# Design review of a nanobody against a bacterial plasmid stabilization protein

The nanobody covers a mostly helical surface of its target, a bacterial plasmid stabilization protein: two stretches of helix and the loop between them, where hydrophobic side chains lie among acidic ones.

Target sequence: MKKATFHEDAEAEMIEAAQFYEERSSGLGLSFLDAVEEAVNVICENPKAYPLLSDAIRRKIVKRFPYGVIFAVEHDRIRVVAIAHLKRRPEYWRYRLSTER

Starting nanobody: QWQLVESGGGLVQAGGSLRLSCTASGFEDRGRTMAWYRQTAGNEREWVAFITRSGLTGYAKSVKGRFTISRDNAKNTVYLQMNSLKPEDTAVYYCATAKKPDDDPGHEYYWGQGTPVTVSS

In silico complex, binder last:
């Protein structure tokens, strides 16, 4: 089973979203983080089960939140490129593909 | 049943340190995302820190740089190291984890009973 790594901007998105949810309801940010981590765990178990958005980039919808985990399957890891709100412009994260993180 | 037990609270002088512990029992998932919250009288619980399954940590602005969350999955225990304590850190501290969807139809969380921390000037 491959291990997941996050692009630094994907980590920032996850933290910002969790903080946003905590401002709306105490504990909701914790629920969001748990839902994201569960999605990543499921991705790592069977990464090719999820649809391609474009060349080598796949998405899994986060359960109960309007976010998707945008990821690439690499030789030695699962690379999480974005924790993307579903209403964001498609492929706004594409610049992240040119970095190793 | 599922139980979260906080410990390590107490009375400390401003500038001092405390280490809180939270031991989870009845949970088979030892790596679940955990968080610390705190509450003062008359106010809602305030998020303090989280630690995710993969070890990513986040902190509220009021504590960043002073508090460190960590975990020991073998003991199913989460820690909060609190340094450079200030009187405004006085609160009851709770550890928490999200309920899994199969446990309850709503998105709620489990809490411990809390451990009180008093920081005197």
């Amino acid at each position: 089973m491959k291990k997941a790594t996050f692009h630094e901007d994907a980590e920032a998105e996850m933290i910002e979203a969790a903080q946003f949810y905590e401002e709306r309801s105490s504990g909701l940010g914790l629920s969001f983080l748990d839902a994201v981590e569960e999605a990543v765990n499921v991705i790592c178990e069977n990464p090719k089960a999820y649809p391609l958005l474009s060349d080598a980039i796949r998405r899994k919808i986060v359960k109960r939140f309007p976010y998707g985990v945008i990821f690439a399957v690499e030789h030695d890891r699962i690379r999480v490129v974005a924790i993307a709100h579903l209403k964001r412009r498609p492929e706004y994260w594409r610049y992240r593909l040119s970095t190793e993180r | 049943q599922w139980q979260l037990v906080e410990s390590g609270g107490g009375l400390v002088q401003a500038g001092g340190s405390l280490r809180l512990s939270c031991t989870a029992s009845g949970f088979e998932d030892r790596g679940r995302t955990m968080a610390w919250y705190r509450q003062t009288a008359g106010n809602e619980r305030e998020w303090v820190a989280f630690i995710t399954r993969s070890g990513l940590t986040g902190y509220a602005k009021s504590v960043k740089g002073r508090f460190t969350i960590s975990r020991d999955n073998a003991k199913n225990t989460v820690y909060l190291q609190m340094n450079s304590l200030k009187p405004e850190d006085t609160a009851v501290y709770y550890c928490a984890t999200a309920k899994k969807p199969d446990d309850d139809p709503g998105h709620e969380y489990y809490w411990g009973q809390g451990t009180p921390v008093t920081v005197s000037s």

All structures and changes in binding here come from computation, not measurement. Numbering is sequential along each chain, without an antibody scheme.

At the start, binder T33, A35, F50 and A98 gather around target L30 and L33. Binder framework residues Y37, R45 and W47 meet target Q19, E22, S26 and G27. Each round mutates the parent sequence, meaning the best nanobody so far.

1. R53V and A96F together weaken predicted binding, and neither is kept. In CDR3, F96 reaches target S26, G27 and L30, but binder A98 loses target D34, which instead hydrogen-bonds to binder T33. Position 53 in CDR2 only grazes target E37 before and after. The contacts do not reveal which mutation is responsible.

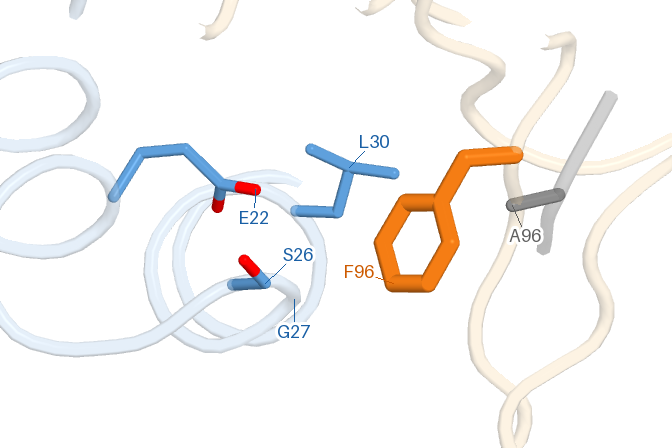
A96F is shown with the old side chain in gray, the new one in orange, and target E22, S26, G27 and L30 in blue. These views use one predicted model apiece and draw its polar contacts as dashes; a bond that most other predictions lack is treated as absent in the text.

2. T33D, in CDR1, underperforms in silico and is dropped. Threonine rests against target L30 and L33, whereas aspartate keeps only L33 and sits near target E37. Lost packing and repulsion between the carboxylates are the likely costs.

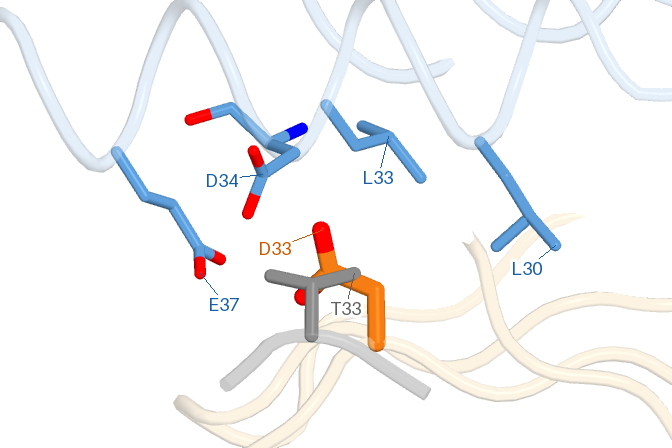
T33D is shown with target L30, L33, D34 and E37.

3. With T33F and S54K, the modelled interface deteriorates sharply, so the parent sequence stays. Originally, T33 lies on the two target leucines and S54 in CDR2 skims target E37. The mutant cannot be placed reliably on the target, so crowding by the phenylalanine ring is only a possibility.

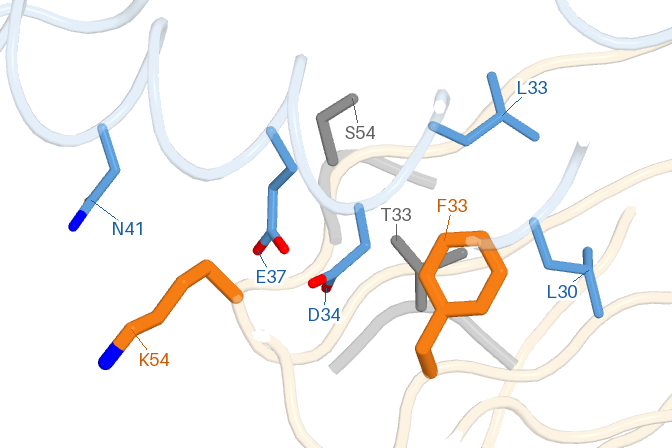
T33F and S54K are shown with target L30, L33, D34, E37 and N41.

4. A98V strengthens the modelled interaction and enters the parent sequence. This CDR3 position still touches target L30 and D34, and valine's extra methyl groups probably fill the space better. Binder Y109 trades its contacts with target S26 for hydrogen bonds to target S31 and the G27 backbone, while binder L56 gains target I15.

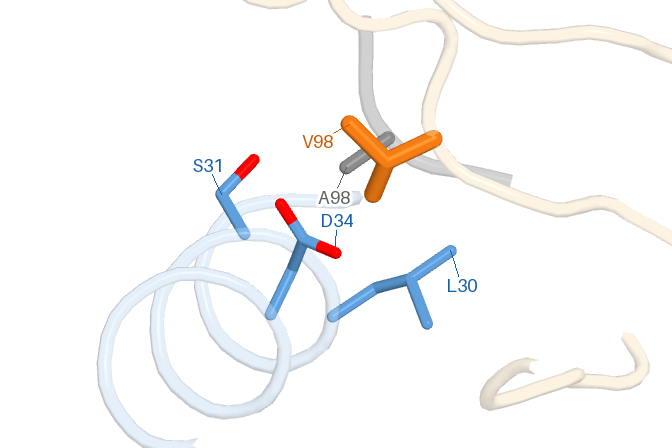
A98V is shown with target L30, S31 and D34.

5. T33V with R53S outperforms the parent sequence in silico, and both are carried forward. In the parent's model, T33 now hydrogen-bonds to target E37 and R53 forms a salt bridge with it. V33 replaces its hydrogen bond with packing and retains target L30 and L33. S53 keeps a backbone hydrogen bond to E37 and exchanges the salt bridge for another hydrogen bond. Valine plausibly suits the leucines and serine the carboxylate, but their contributions cannot be separated.

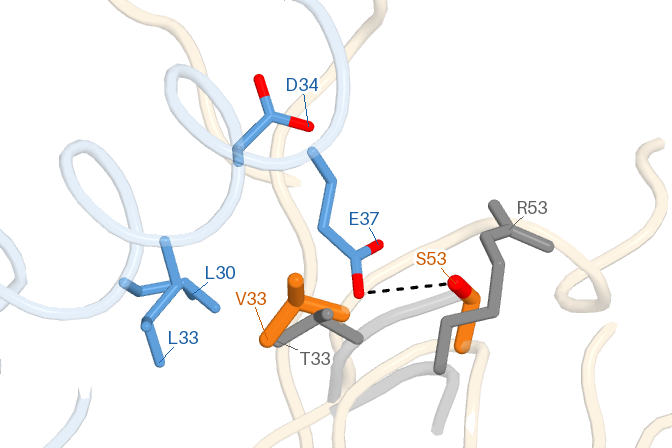
T33V and R53S are shown with target L30, L33, D34 and E37.

6. A35V and Y109L yield what is expected to be a weaker binder, and are discarded. Position 35 in CDR1 contacts target L30 either way. In CDR3, L109 still lies against target G27 and L30 but lacks tyrosine's hydrogen bonds to target S31 and the G27 backbone. That loss may explain the result, although V35 could contribute.

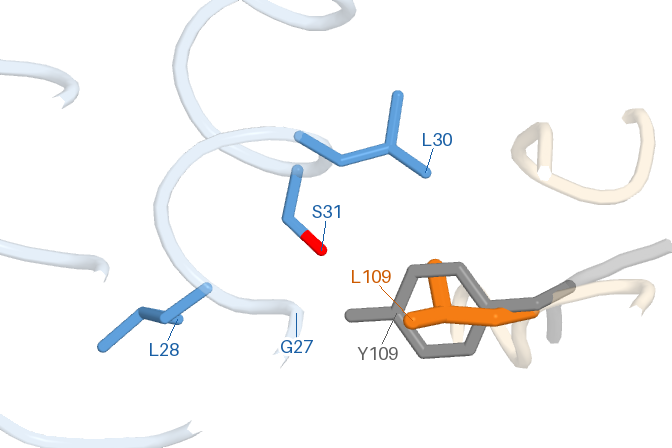
Y109L is shown with target G27, L28, L30 and S31.

7. P105D leaves predicted binding about the same and is not adopted. The CDR3 proline only brushes target R64, and aspartate finds no lasting partner despite its complementary charge.

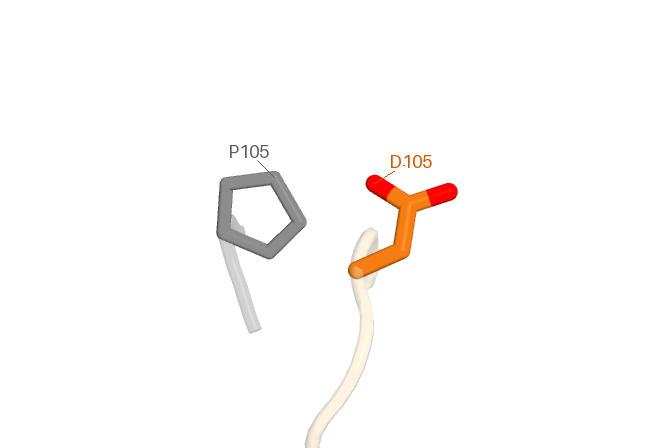
P105D is shown with the old binder overlaid on the new pose and no target residue near enough to draw.

8. After F50Y, the modelled interaction gets weaker, so phenylalanine stays. This CDR2 ring keeps target L33 but exchanges target A18 for I15, which binder L56 loses. The added hydroxyl may be awkward to bury in such nonpolar surroundings.

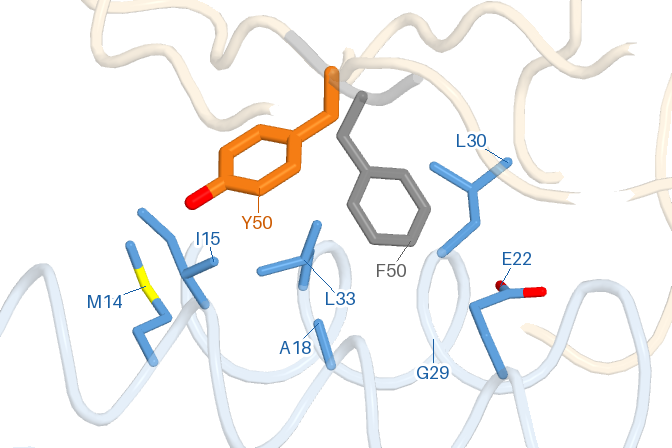
F50Y is shown with target M14, I15, A18, E22, G29, L30 and L33.

9. Y59K performs much like the parent sequence in silico and is set aside. Both residues make a backbone hydrogen bond with target Q19, which suggests that this CDR2 side chain matters little.

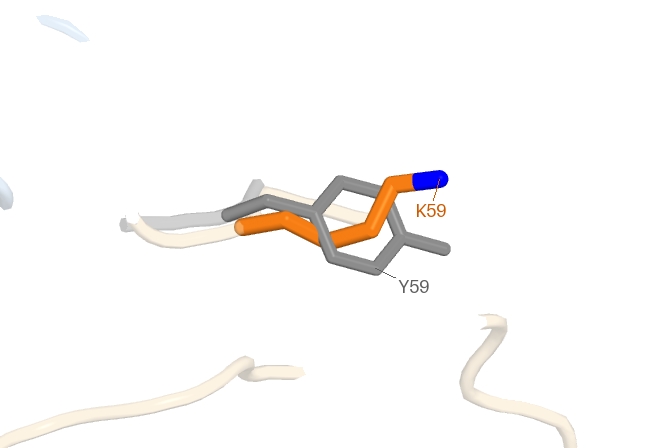
Y59K is shown with no target residue near enough to draw.

10. V33Y makes predicted binding far weaker, and valine is retained. Tyrosine reaches target M14 and keeps L33, but leaves L30 and E37. Binder S53 also loses its hydrogen bonds to target E37, and binder K100 its salt bridge with target D34. The ring appears too large for the site, disturbing the polar contacts around it.

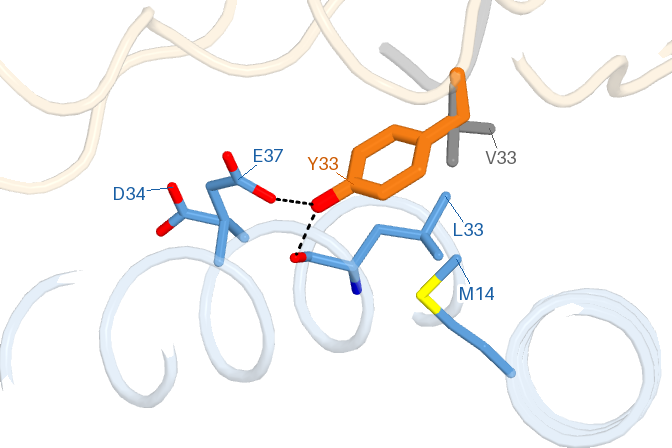
V33Y is shown with target M14, L33, D34 and E37, the old binder overlaid on the new pose.

11. V33E combined with V98Y underperforms in silico, and neither goes forward. E33 leaves target L33 and brings negative charge close to target D34 and E37. Y98 keeps target D34 but swaps L30 for S31. Binder K100 loses its salt bridge and binder Y109 its hydrogen bond to S31. Repulsion would agree with round 2, though the tyrosine's bulk may also matter.

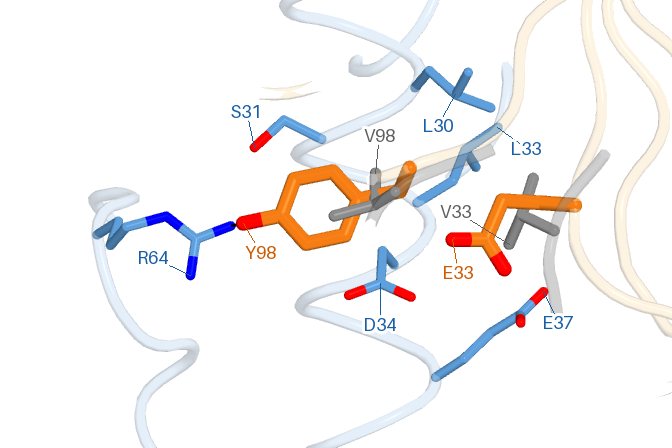
V33E and V98Y are shown with target L30, S31, L33, D34, E37 and R64.

12. With R32Y, the modelled interaction is essentially unchanged, and arginine remains. Either side chain at this CDR1 position scarcely reaches target E37, so the positive charge seems to add little.

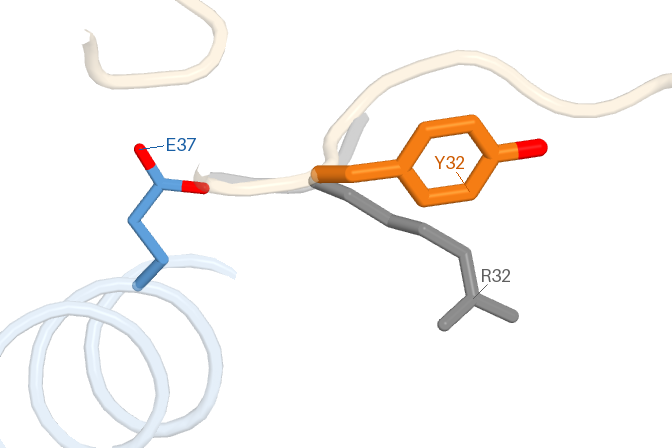
R32Y is shown with target E37.

13. R32S and S53F give a design expected to be a much weaker binder, and both are dropped. S32 stays peripheral, skimming target D34 and E37. F53 preserves the backbone hydrogen bond to E37 but loses serine's side-chain bond, and binder L56 shifts from target I15 to F6. Given the tolerance at position 32 in round 12, a bulky nonpolar ring beside the carboxylate is the likelier cause, though it is not tested alone.

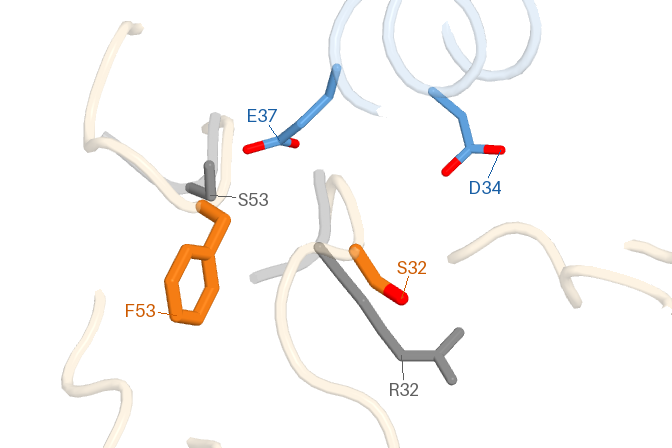
S53F and R32S are shown with target D34 and E37.

14. With T52K, the modelled interface deteriorates, so threonine stays. The CDR2 threonine hardly meets target M14 and E37, whereas lysine lies against both and forms a salt bridge with E37. Binder Y109 meanwhile loses target L30. These contacts do not readily explain the decline.

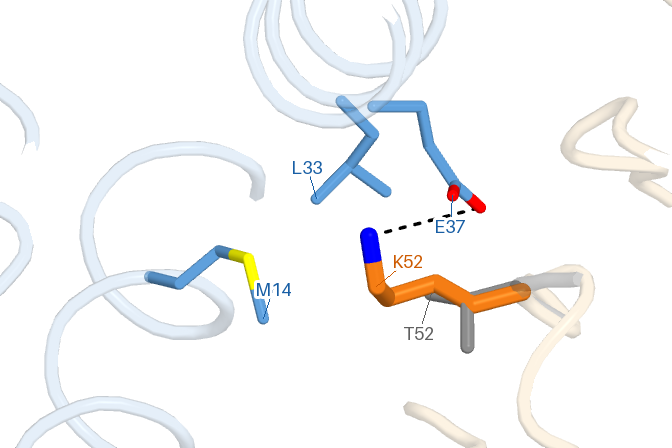
T52K is shown with target M14, L33 and E37.

15. S54A makes no appreciable difference to predicted binding and is not kept. Both residues sit at the fringe of target E37, so the serine hydroxyl appears dispensable.

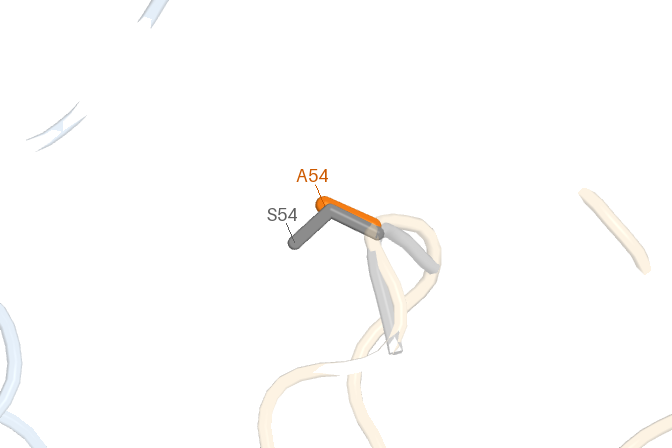
S54A is shown with no target residue near enough to draw.

16. G58I improves the modelled interface and joins the parent sequence. The CDR2 glycine only just reaches target I15, while isoleucine nestles against target I15, Q19 and L33. Covering this largely nonpolar patch probably outweighs the contact that binder F50 loses with target A18.

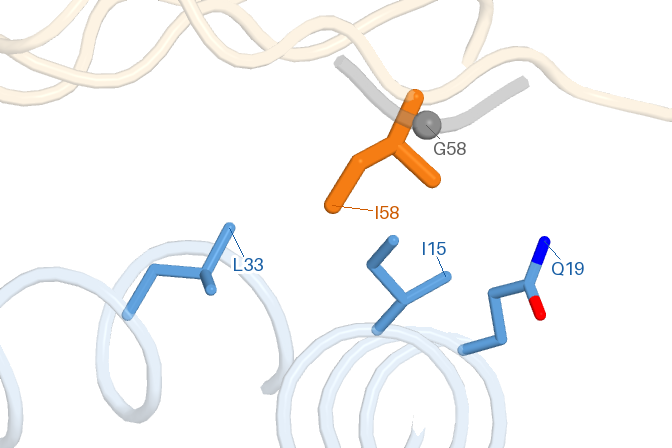
G58I is shown with target I15, Q19 and L33.

The best design carries T33V, R53S, G58I and A98V. Its predicted binding is far stronger than the starting nanobody's, and its interface is modelled with confidence.

Final nanobody: QWQLVESGGGLVQAGGSLRLSCTASGFEDRGRVMAWYRQTAGNEREWVAFITSSGLTIYAKSVKGRFTISRDNAKNTVYLQMNSLKPEDTAVYYCATVKKPDDDPGHEYYWGQGTPVTVSS

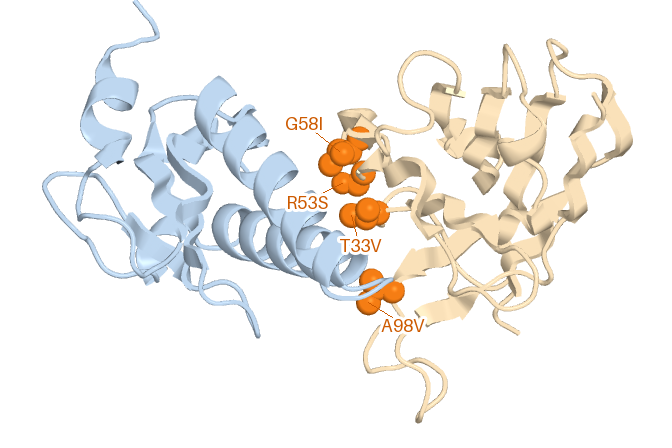
The whole final complex is shown with the target in pale blue, the binder in pale orange, and side chains that differ from the start as orange spheres.

The predictions favor a close-fitting nonpolar cover over target I15, L30 and L33: valine at binder positions 33 and 98, phenylalanine at 50 and isoleucine at 58. Around it, they favor polar partners, with binder S53 on target E37 and binder Y109 on target G27 and S31, although the evidence for both comes from paired mutations. The final model also links binder Y37 and W47 to target E22, binder R45 to target S26 and binder K100 to target D34, but those binder positions are untested.

The substitutions tried singly at binder positions 32, 54, 59 and 105 change little. The predictions disfavor acidic or aromatic residues at binder position 33, tyrosine at 50 and probably a large ring at 53. They also disfavor lysine at 52, even though it pairs with one of the target's acidic residues.